The target is an Ltp family lipoprotein from Gordonia, or possibly one domain of it. The site is a mostly helical surface with a few loop residues, and the binder is a nanobody. Every structure and every effect on binding described here is predicted by computation, not measured.

Target sequence: MTATGSSQVFEQSPTTGTPGAESLATWEQTSAVAKAKEYLSIMAFSRAGLIDQLEYEGFSTADATYAVTEVEAQGAVDWNEQAAQKARDYRSMTAFSRQGLSEQLEYEGITSTQATYGVDHA

Starting nanobody: EVQLVESGGGLVQPGRSLTLSCAASGFTVSDAIMGWYRQAPGKQRELVAAITVRSIRYADSVKGRFTISRDNAKNSIYLQMNSLRPEDTALYYCAARLFFPTDRLYWGQGTQVTVSS

Co-folded model of the target and the binder:
Amino acid sequence: MTATGSSQVFEQSPTTGTPGAESLATWEQTSAVAKAKEYLSIMAFSRAGLIDQLEYEGFSTADATYAVTEVEAQGAVDWNEQAAQKARDYRSMTAFSRQGLSEQLEYEGITSTQATYGVDHA
Amino acid sequence: EVQLVESGGGLVQPGRSLTLSCAASGFTVSDAIMGWYRQAPGKQRELVAAITVRSIRYADSVKGRFTISRDNAKNSIYLQMNSLRPEDTALYYCAARLFFPTDRLYWGQGTQVTVSS
Repeated sequence: MTATGSSQVFEQSPTTGTPGAESLATWEQTSAVAKAKEYLSIMAFSRAGLIDQLEYEGFSTADATYAVTEVEAQGAVDWNEQAAQKARDYRSMTAFSRQGLSEQLEYEGITSTQATYGVDHA
Repeated sequence: EVQLVESGGGLVQPGRSLTLSCAASGFTVSDAIMGWYRQAPGKQRELVAAITVRSIRYADSVKGRFTISRDNAKNSIYLQMNSLRPEDTALYYCAARLFFPTDRLYWGQGTQVTVSS
């Protein structure tokens, strides 16, 4: 199922939409987007971690992935800044060398580039 | 199984104090970022206080009035709330952020605090 076309709030929403395009999101997709934004206001996540958090809330992998993709398309998340905040969170638990902190971030699936940014701005 | 059980909420008059407690099981509180969040009707959930083995943070709106603490022997955290105001009325949640095996945020069920005459 695919959501495509114009923004039609009156249509039955049978499909998933292309991120950033006009689409008719399902109830679950709309709820997952709202929850993703709520979590981003609470703490920092990697992309994979936010999907996991939504799955923990009971969303399917498909709806969780849709939600994070939609948040990216809306410009509502900056993964470099998320990496920086995650780095600060790790440092609140224990001391790290720069390389150790970068390795910890990458272990979670943060890209090398994001991890370097995160460590530099922690 | 990770569980967080809050207690200590209630109805109090402005200016009075309450202590919230959160008993944790399934993990050790010193291995987590522990915190208190609150959600008033019609508002987003917001951080009140967070504690780790190295640091404590407070929301600006509660600094000087609220104190978070941890008791490792009881595997619990507390929130001492002094000089309560009507705007402190909210559902208060204990939260735990565990980094392993997956970086995930866990919530308790919440305890209601109502500050009114």

Residues are numbered sequentially along each chain, not by an antibody scheme. Each trial modifies the best design so far and is compared with it.

## Trial 1

Problem: How does the starting design respond to T52N+F99Y, in its CDR2 and CDR3 loops?

Solution: With a predicted loss, so neither mutation stays. Binder Asn52 still hydrogen-bonds to target Ser92, though no longer to its backbone, and binder Tyr99 keeps phenylalanine's contacts with target Tyr90 and Met93. Binder Arg97 stops packing against target Asp89, but neither mutation can be singled out here.

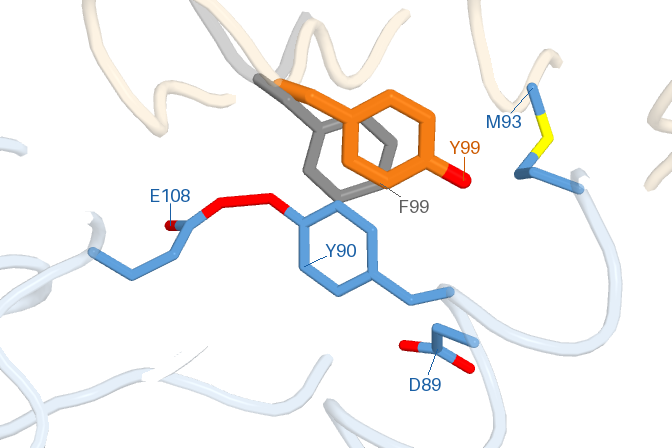
F99Y, with the old side chain gray, the new one orange, and target residues including Tyr90 and Met93 blue. The close-ups each come from a single predicted structure, whose polar contacts are dashed; the text goes by what most predictions agree on, which may be fewer bonds.

## Trial 2

Problem: What comes of T52D+R54L+T102P, across CDR2 and CDR3?

Solution: A predicted loss, and the set is dropped. Originally, binder Thr52 and Arg54 hydrogen-bond to the target backbone around Ser92, while binder Thr102 touches target Asp52. The mutant cannot be placed reliably, so its contacts offer no explanation.

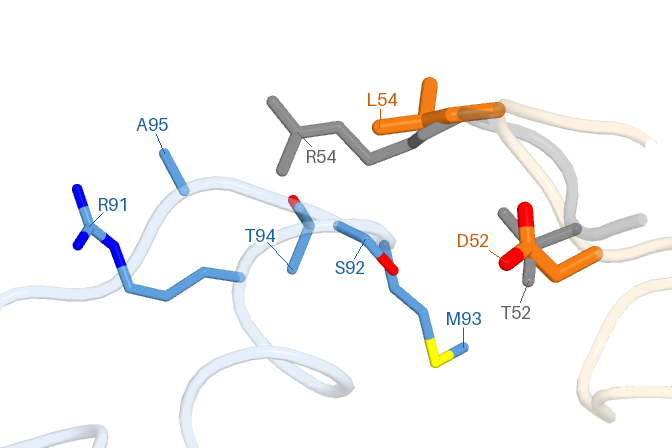
T52D+R54L beside the target stretch from Arg91 to Ala95.

## Trial 3

Problem: Does T52S, which removes a methyl group, make a difference?

Solution: The prediction is about level, and threonine stays. Binder Ser52 keeps the bond to target Ser92's backbone and adds one to its side chain, but loses touch with target Met93. Binder Arg54 trades a backbone bond at target Thr94 for one at Ser92. These changes may cancel.

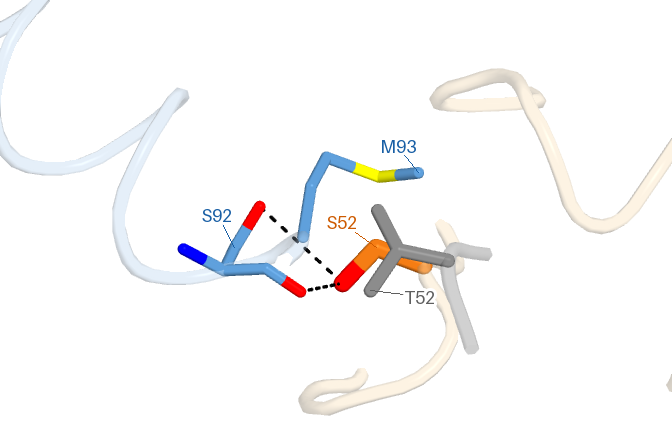
T52S next to target Ser92 and Met93.

## Trial 4

Problem: How does T52N fare alone?

Solution: It brings no clear predicted change and is not kept. Binder Asn52 leaves target Ser92 and only grazes Met93, while the CDR3 backbone gains bonds to target Tyr90 and Glu108, perhaps compensating. The loss in trial 1 therefore seems to involve F99Y or the pairing.

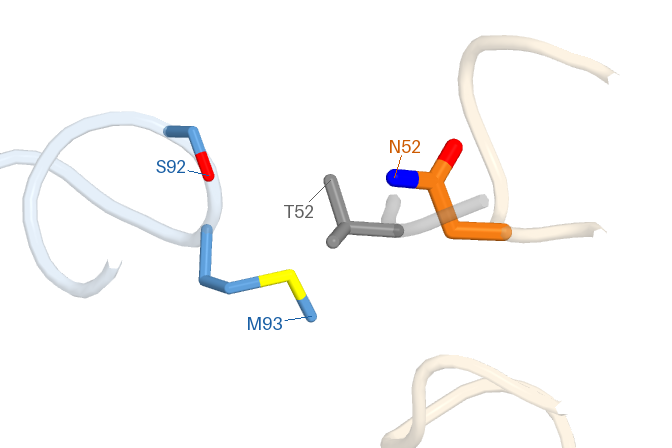
T52N with target Ser92 and Met93.

## Trial 5

Problem: What happens with V53Y+L105Y, placing tyrosines in CDR2 and CDR3?

Solution: The pair is rejected as a predicted loss. Binder Val53 only brushes target Met93, whereas binder Leu105 rests against target Met43 and bonds through its backbone to target Gln53. The larger rings may not fit, but there is no dependable model to check.

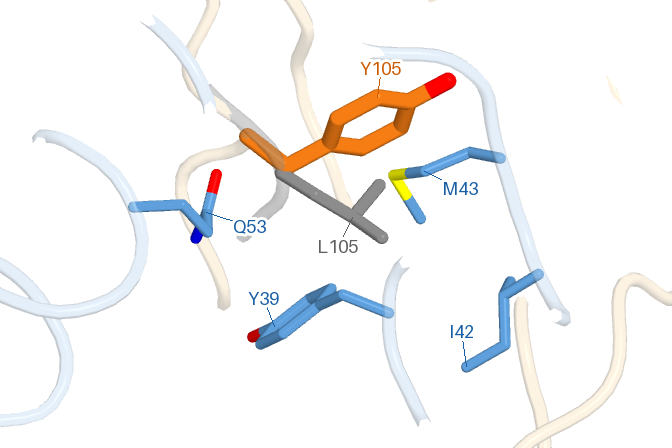
L105Y among target Tyr39, Ile42, Met43 and Gln53.

## Trial 6

Problem: What does removing a CDR2 charge with R54M do?

Solution: Predicted binding hardly moves, so arginine remains. Binder Met54 gives up hydrogen bonds to the backbone of target Arg91 and Thr94 but still lies along Ser92, Met93 and Thr94. Those bonds appear dispensable.

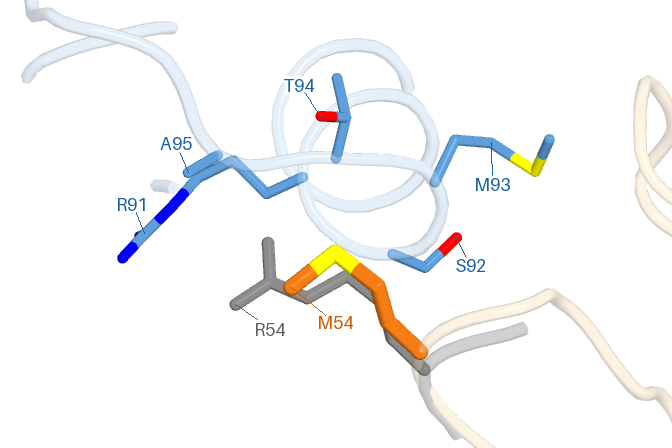
R54M alongside target Arg91 through Ala95.

## Trial 7

Problem: And R54I+T102H, in CDR2 and CDR3?

Solution: This is a predicted tie, and neither is adopted. Of arginine's partners, binder Ile54 retains only target Ser92, while binder His102 touches target Asp52 as threonine does. Position 54 again looks tolerant, though the mutations could offset each other.

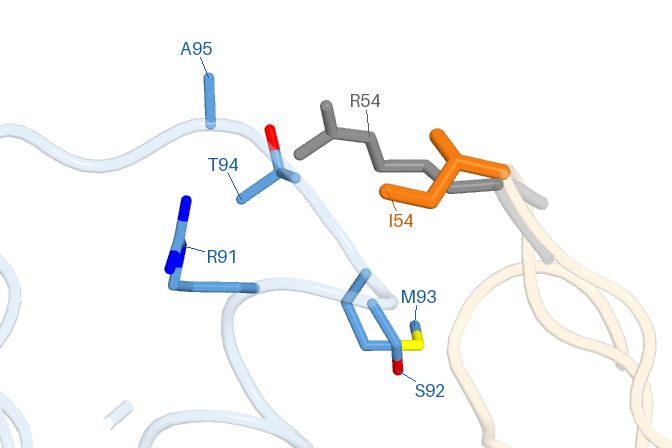
R54I facing target Arg91 through Ala95.

## Trial 8

Problem: What follows when R54G+R97L replaces an arginine in each of these loops?

Solution: A large predicted loss rules the pair out. Glycine has no side chain to lay along target Ser92 to Thr94, and leucine cannot reproduce binder Arg97's salt bridge to target Asp89. Both could matter, but the mutant's placement is uncertain.

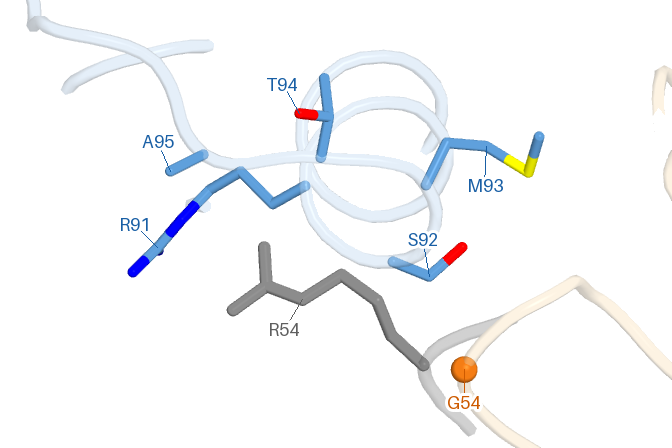
R54G near target Arg91 through Ala95.

## Trial 9

Problem: What does R97L do by itself?

Solution: It gives a predicted loss, smaller than the pair's, and is discarded. Binder Arg97 lies against target Met43, near both Asp89 and Lys86. No reliable structure emerges for leucine, but a hydrocarbon plausibly suits these charged surroundings poorly. The comparison suggests that R54G adds to the loss in trial 8.

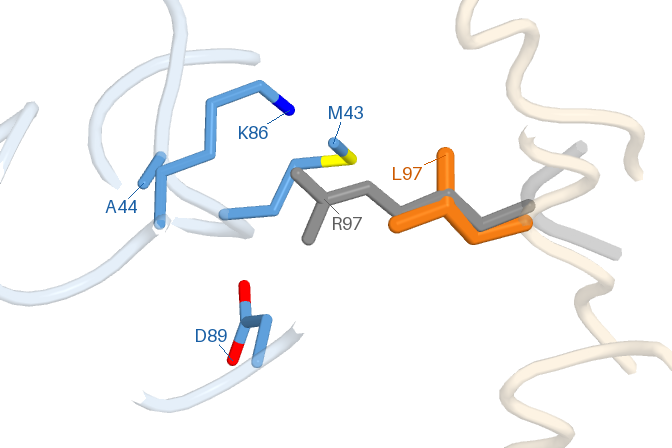
R97L amid target Met43, Ala44, Lys86 and Asp89.

## Trial 10

Problem: How does R54L+T102K+R104L, redistributing charge in CDR2 and CDR3, turn out?

Solution: A predicted gain makes it the best design so far. The salt bridge to target Asp52 passes from binder Arg104 to Lys102. Binder Leu104 packs against target Asp52 and Gln53 instead of Tyr56, and binder Leu54 preserves arginine's packing without its hydrogen bonds. Dividing charge pairing and packing between two CDR3 residues may help, though no mutation is isolated.

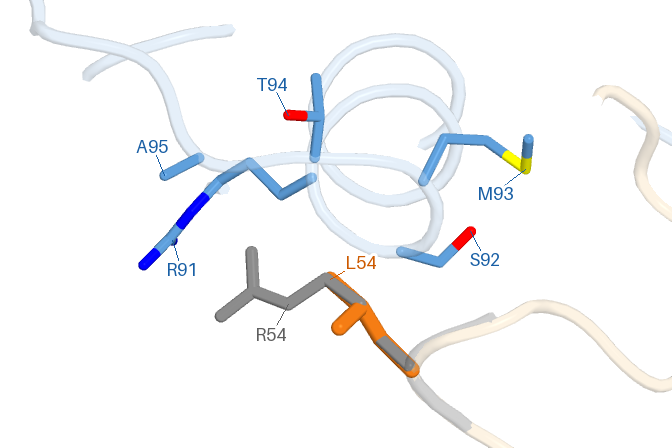
R54L beside target Arg91 through Ala95.

## Trial 11

Problem: What does T52S do in this new background?

Solution: Now it yields a predicted gain and is carried forward. Binder Ser52 again trades contact with target Met93 for an extra bond to target Ser92, and binder Leu54 gains a backbone-to-backbone bond there too. Unlike arginine in trial 3, leucine has no bond to target Thr94 to lose, which may explain the difference.

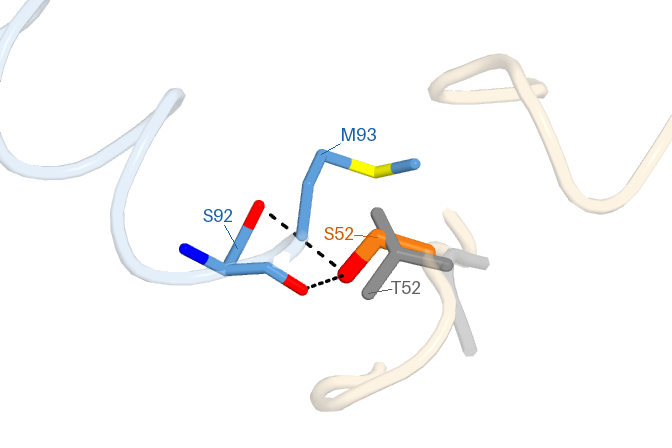
T52S by target Ser92 and Met93.

## Trial 12

Problem: Where does I33L+S52I+S55D, in CDR1 and CDR2, lead?

Solution: To a predicted loss, and all three are set aside. Binder Ile52 touches target Met93 but lacks a hydroxyl to bond with target Ser92. Binder Leu33 loses isoleucine's contacts with target Asp89 and Met93, and binder Asp55 finds no stable partner. Binder Leu54 also leaves target Ser92 and Met93, suggesting that this side of the interface loosens.

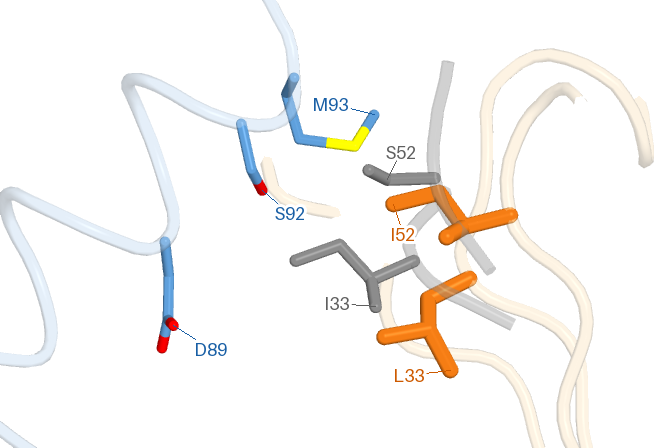
I33L+S52I with target Asp89, Ser92 and Met93.

## Trial 13

Problem: What if S52T+K102T+L104R restores three starting residues?

Solution: The predicted loss is large, so the reversal is rejected. Binder Thr52 lacks the bond to target Ser92's side chain, and the bridge to target Asp52 returns from binder position 102 to Arg104. Only R54L remains, so it seems unable to account for the earlier gains alone.

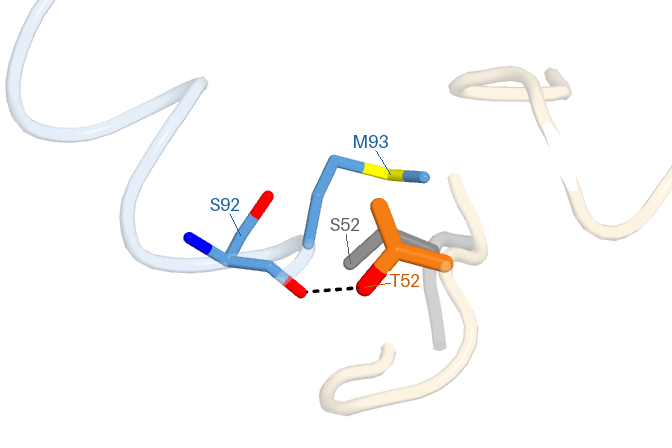
S52T near target Ser92 and Met93.

## Trial 14

Problem: How does CDR3 take the aromatic mutations K102Y+Y106W?

Solution: They cause a large predicted loss and are dropped. Binder Tyr102 has no lasting target contact, while binder Trp106 lies against target Tyr56 just as tyrosine does. Losing lysine's salt bridge to target Asp52 is the likelier cause, although it is not tested separately.

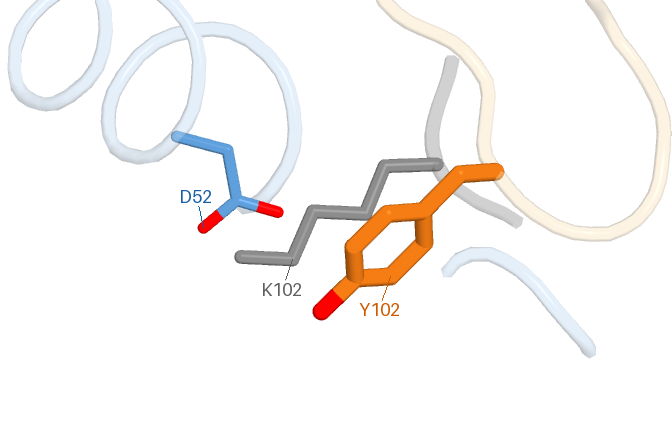
K102Y and target Asp52.

## Trial 15

Problem: What is the effect of enlarging a CDR3 ring with F99W?

Solution: A predicted loss leaves phenylalanine in place. Binder Trp99 keeps the contact with target Tyr90, adds a hydrogen bond to it and reaches target Met93. However, the binder's framework Trp107 loses contact with target Ile42, so the bigger ring may disturb the fit elsewhere.

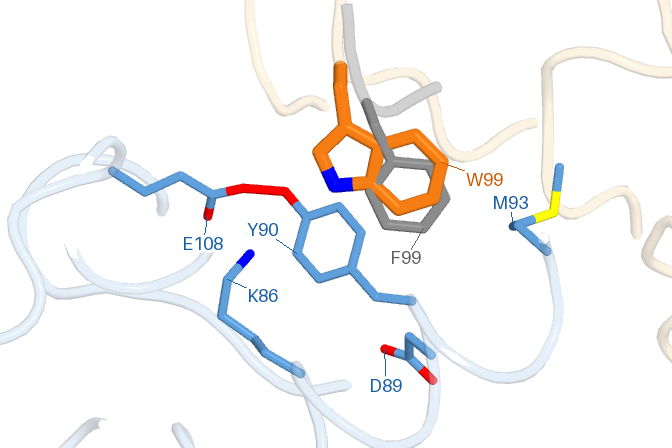
F99W among target residues including Asp89, Tyr90 and Met93.

## Trial 16

Problem: How does R97Q+L104R, both in CDR3, compare?

Solution: It registers a predicted loss and is not retained. Binder Gln97 still touches target Met43 but loses arginine's salt bridge to target Asp89 and its bond to the backbone of Ala44. Binder Arg104 meets target Tyr56 in place of Asp52 and Gln53, forming no salt bridge. Either change could contribute.

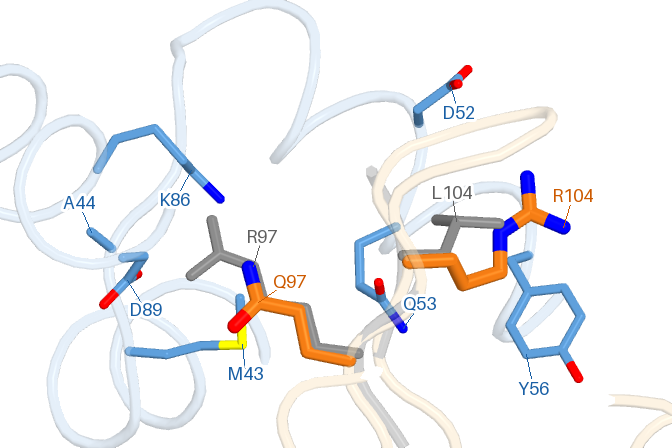
R97Q+L104R with target residues including Met43, Asp52, Tyr56 and Asp89.

## Trial 17

Problem: What results from V53P+R97E, a CDR2 proline and a CDR3 charge reversal?

Solution: The result is a predicted gain, and both are kept. Binder Glu97 stays against target Met43 and bridges to target Lys86 instead of Asp89, now a nearby like charge. Either charge can thus find a partner here, unlike leucine or glutamine. Binder Pro53 touches target Met93 as valine does and may stiffen its loop, while binder Phe99 regains contact with that methionine. The credit cannot be divided between the mutations.

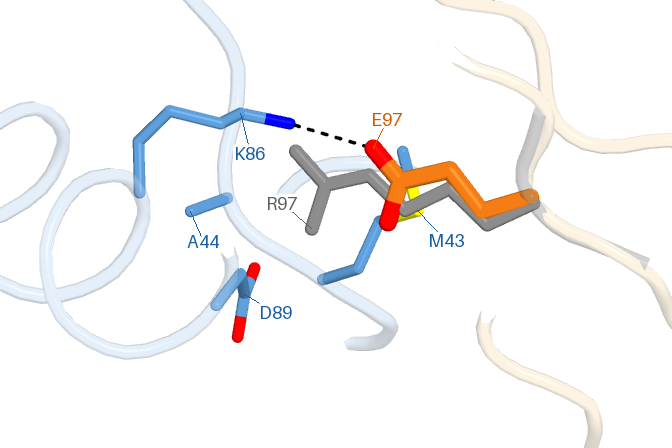
R97E amid target Met43, Ala44, Lys86 and Asp89.

## The resulting design

The best design overall comes from trial 17 and carries T52S+V53P+R54L+R97E+T102K+R104L. It shows a large predicted gain over the start, with a confidently modelled interface.

Final nanobody: EVQLVESGGGLVQPGRSLTLSCAASGFTVSDAIMGWYRQAPGKQRELVAAISPLSIRYADSVKGRFTISRDNAKNSIYLQMNSLRPEDTALYYCAAELFFPKDLLYWGQGTQVTVSS

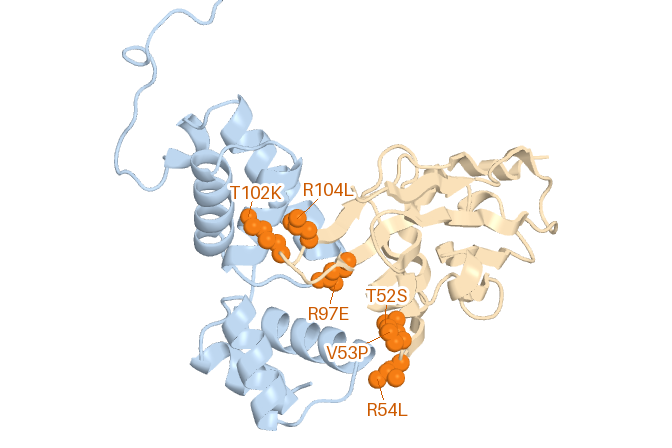
The whole final complex, with the target pale blue, the binder pale orange and side chains that differ from the start as orange spheres.

## What this target wants

In CDR2, the predictions favor serine at binder position 52, bonding to target Ser92, together with leucine at binder position 54, lying along target Ser92 to Thr94. Proline is accommodated between them.

In CDR3, they favor charges with partners: binder Lys102 with target Asp52, and binder Glu97 and Asp103 with target Lys86, although the glutamate is tested only alongside the proline. Nonpolar and aromatic side chains supply the packing, with binder Phe99 on target Tyr90 and Met93, binder Leu104 and Tyr106 on target Tyr56, and binder Leu105 on target Met43. Beyond these loops, binder Ile33 meets target Asp89 and Met93. The binder's framework Tyr37 and Trp107, never varied, cover target Ile42, and the tryptophan also bonds to target Tyr39.

The predictions disfavor leucine at binder position 97 and tryptophan at 99. Combined mutations also argue, less directly, against glutamine at 97, tyrosine at 99, glycine at 54, isoleucine or aspartate at 52, tyrosines at 53 and 105, and giving up Lys102.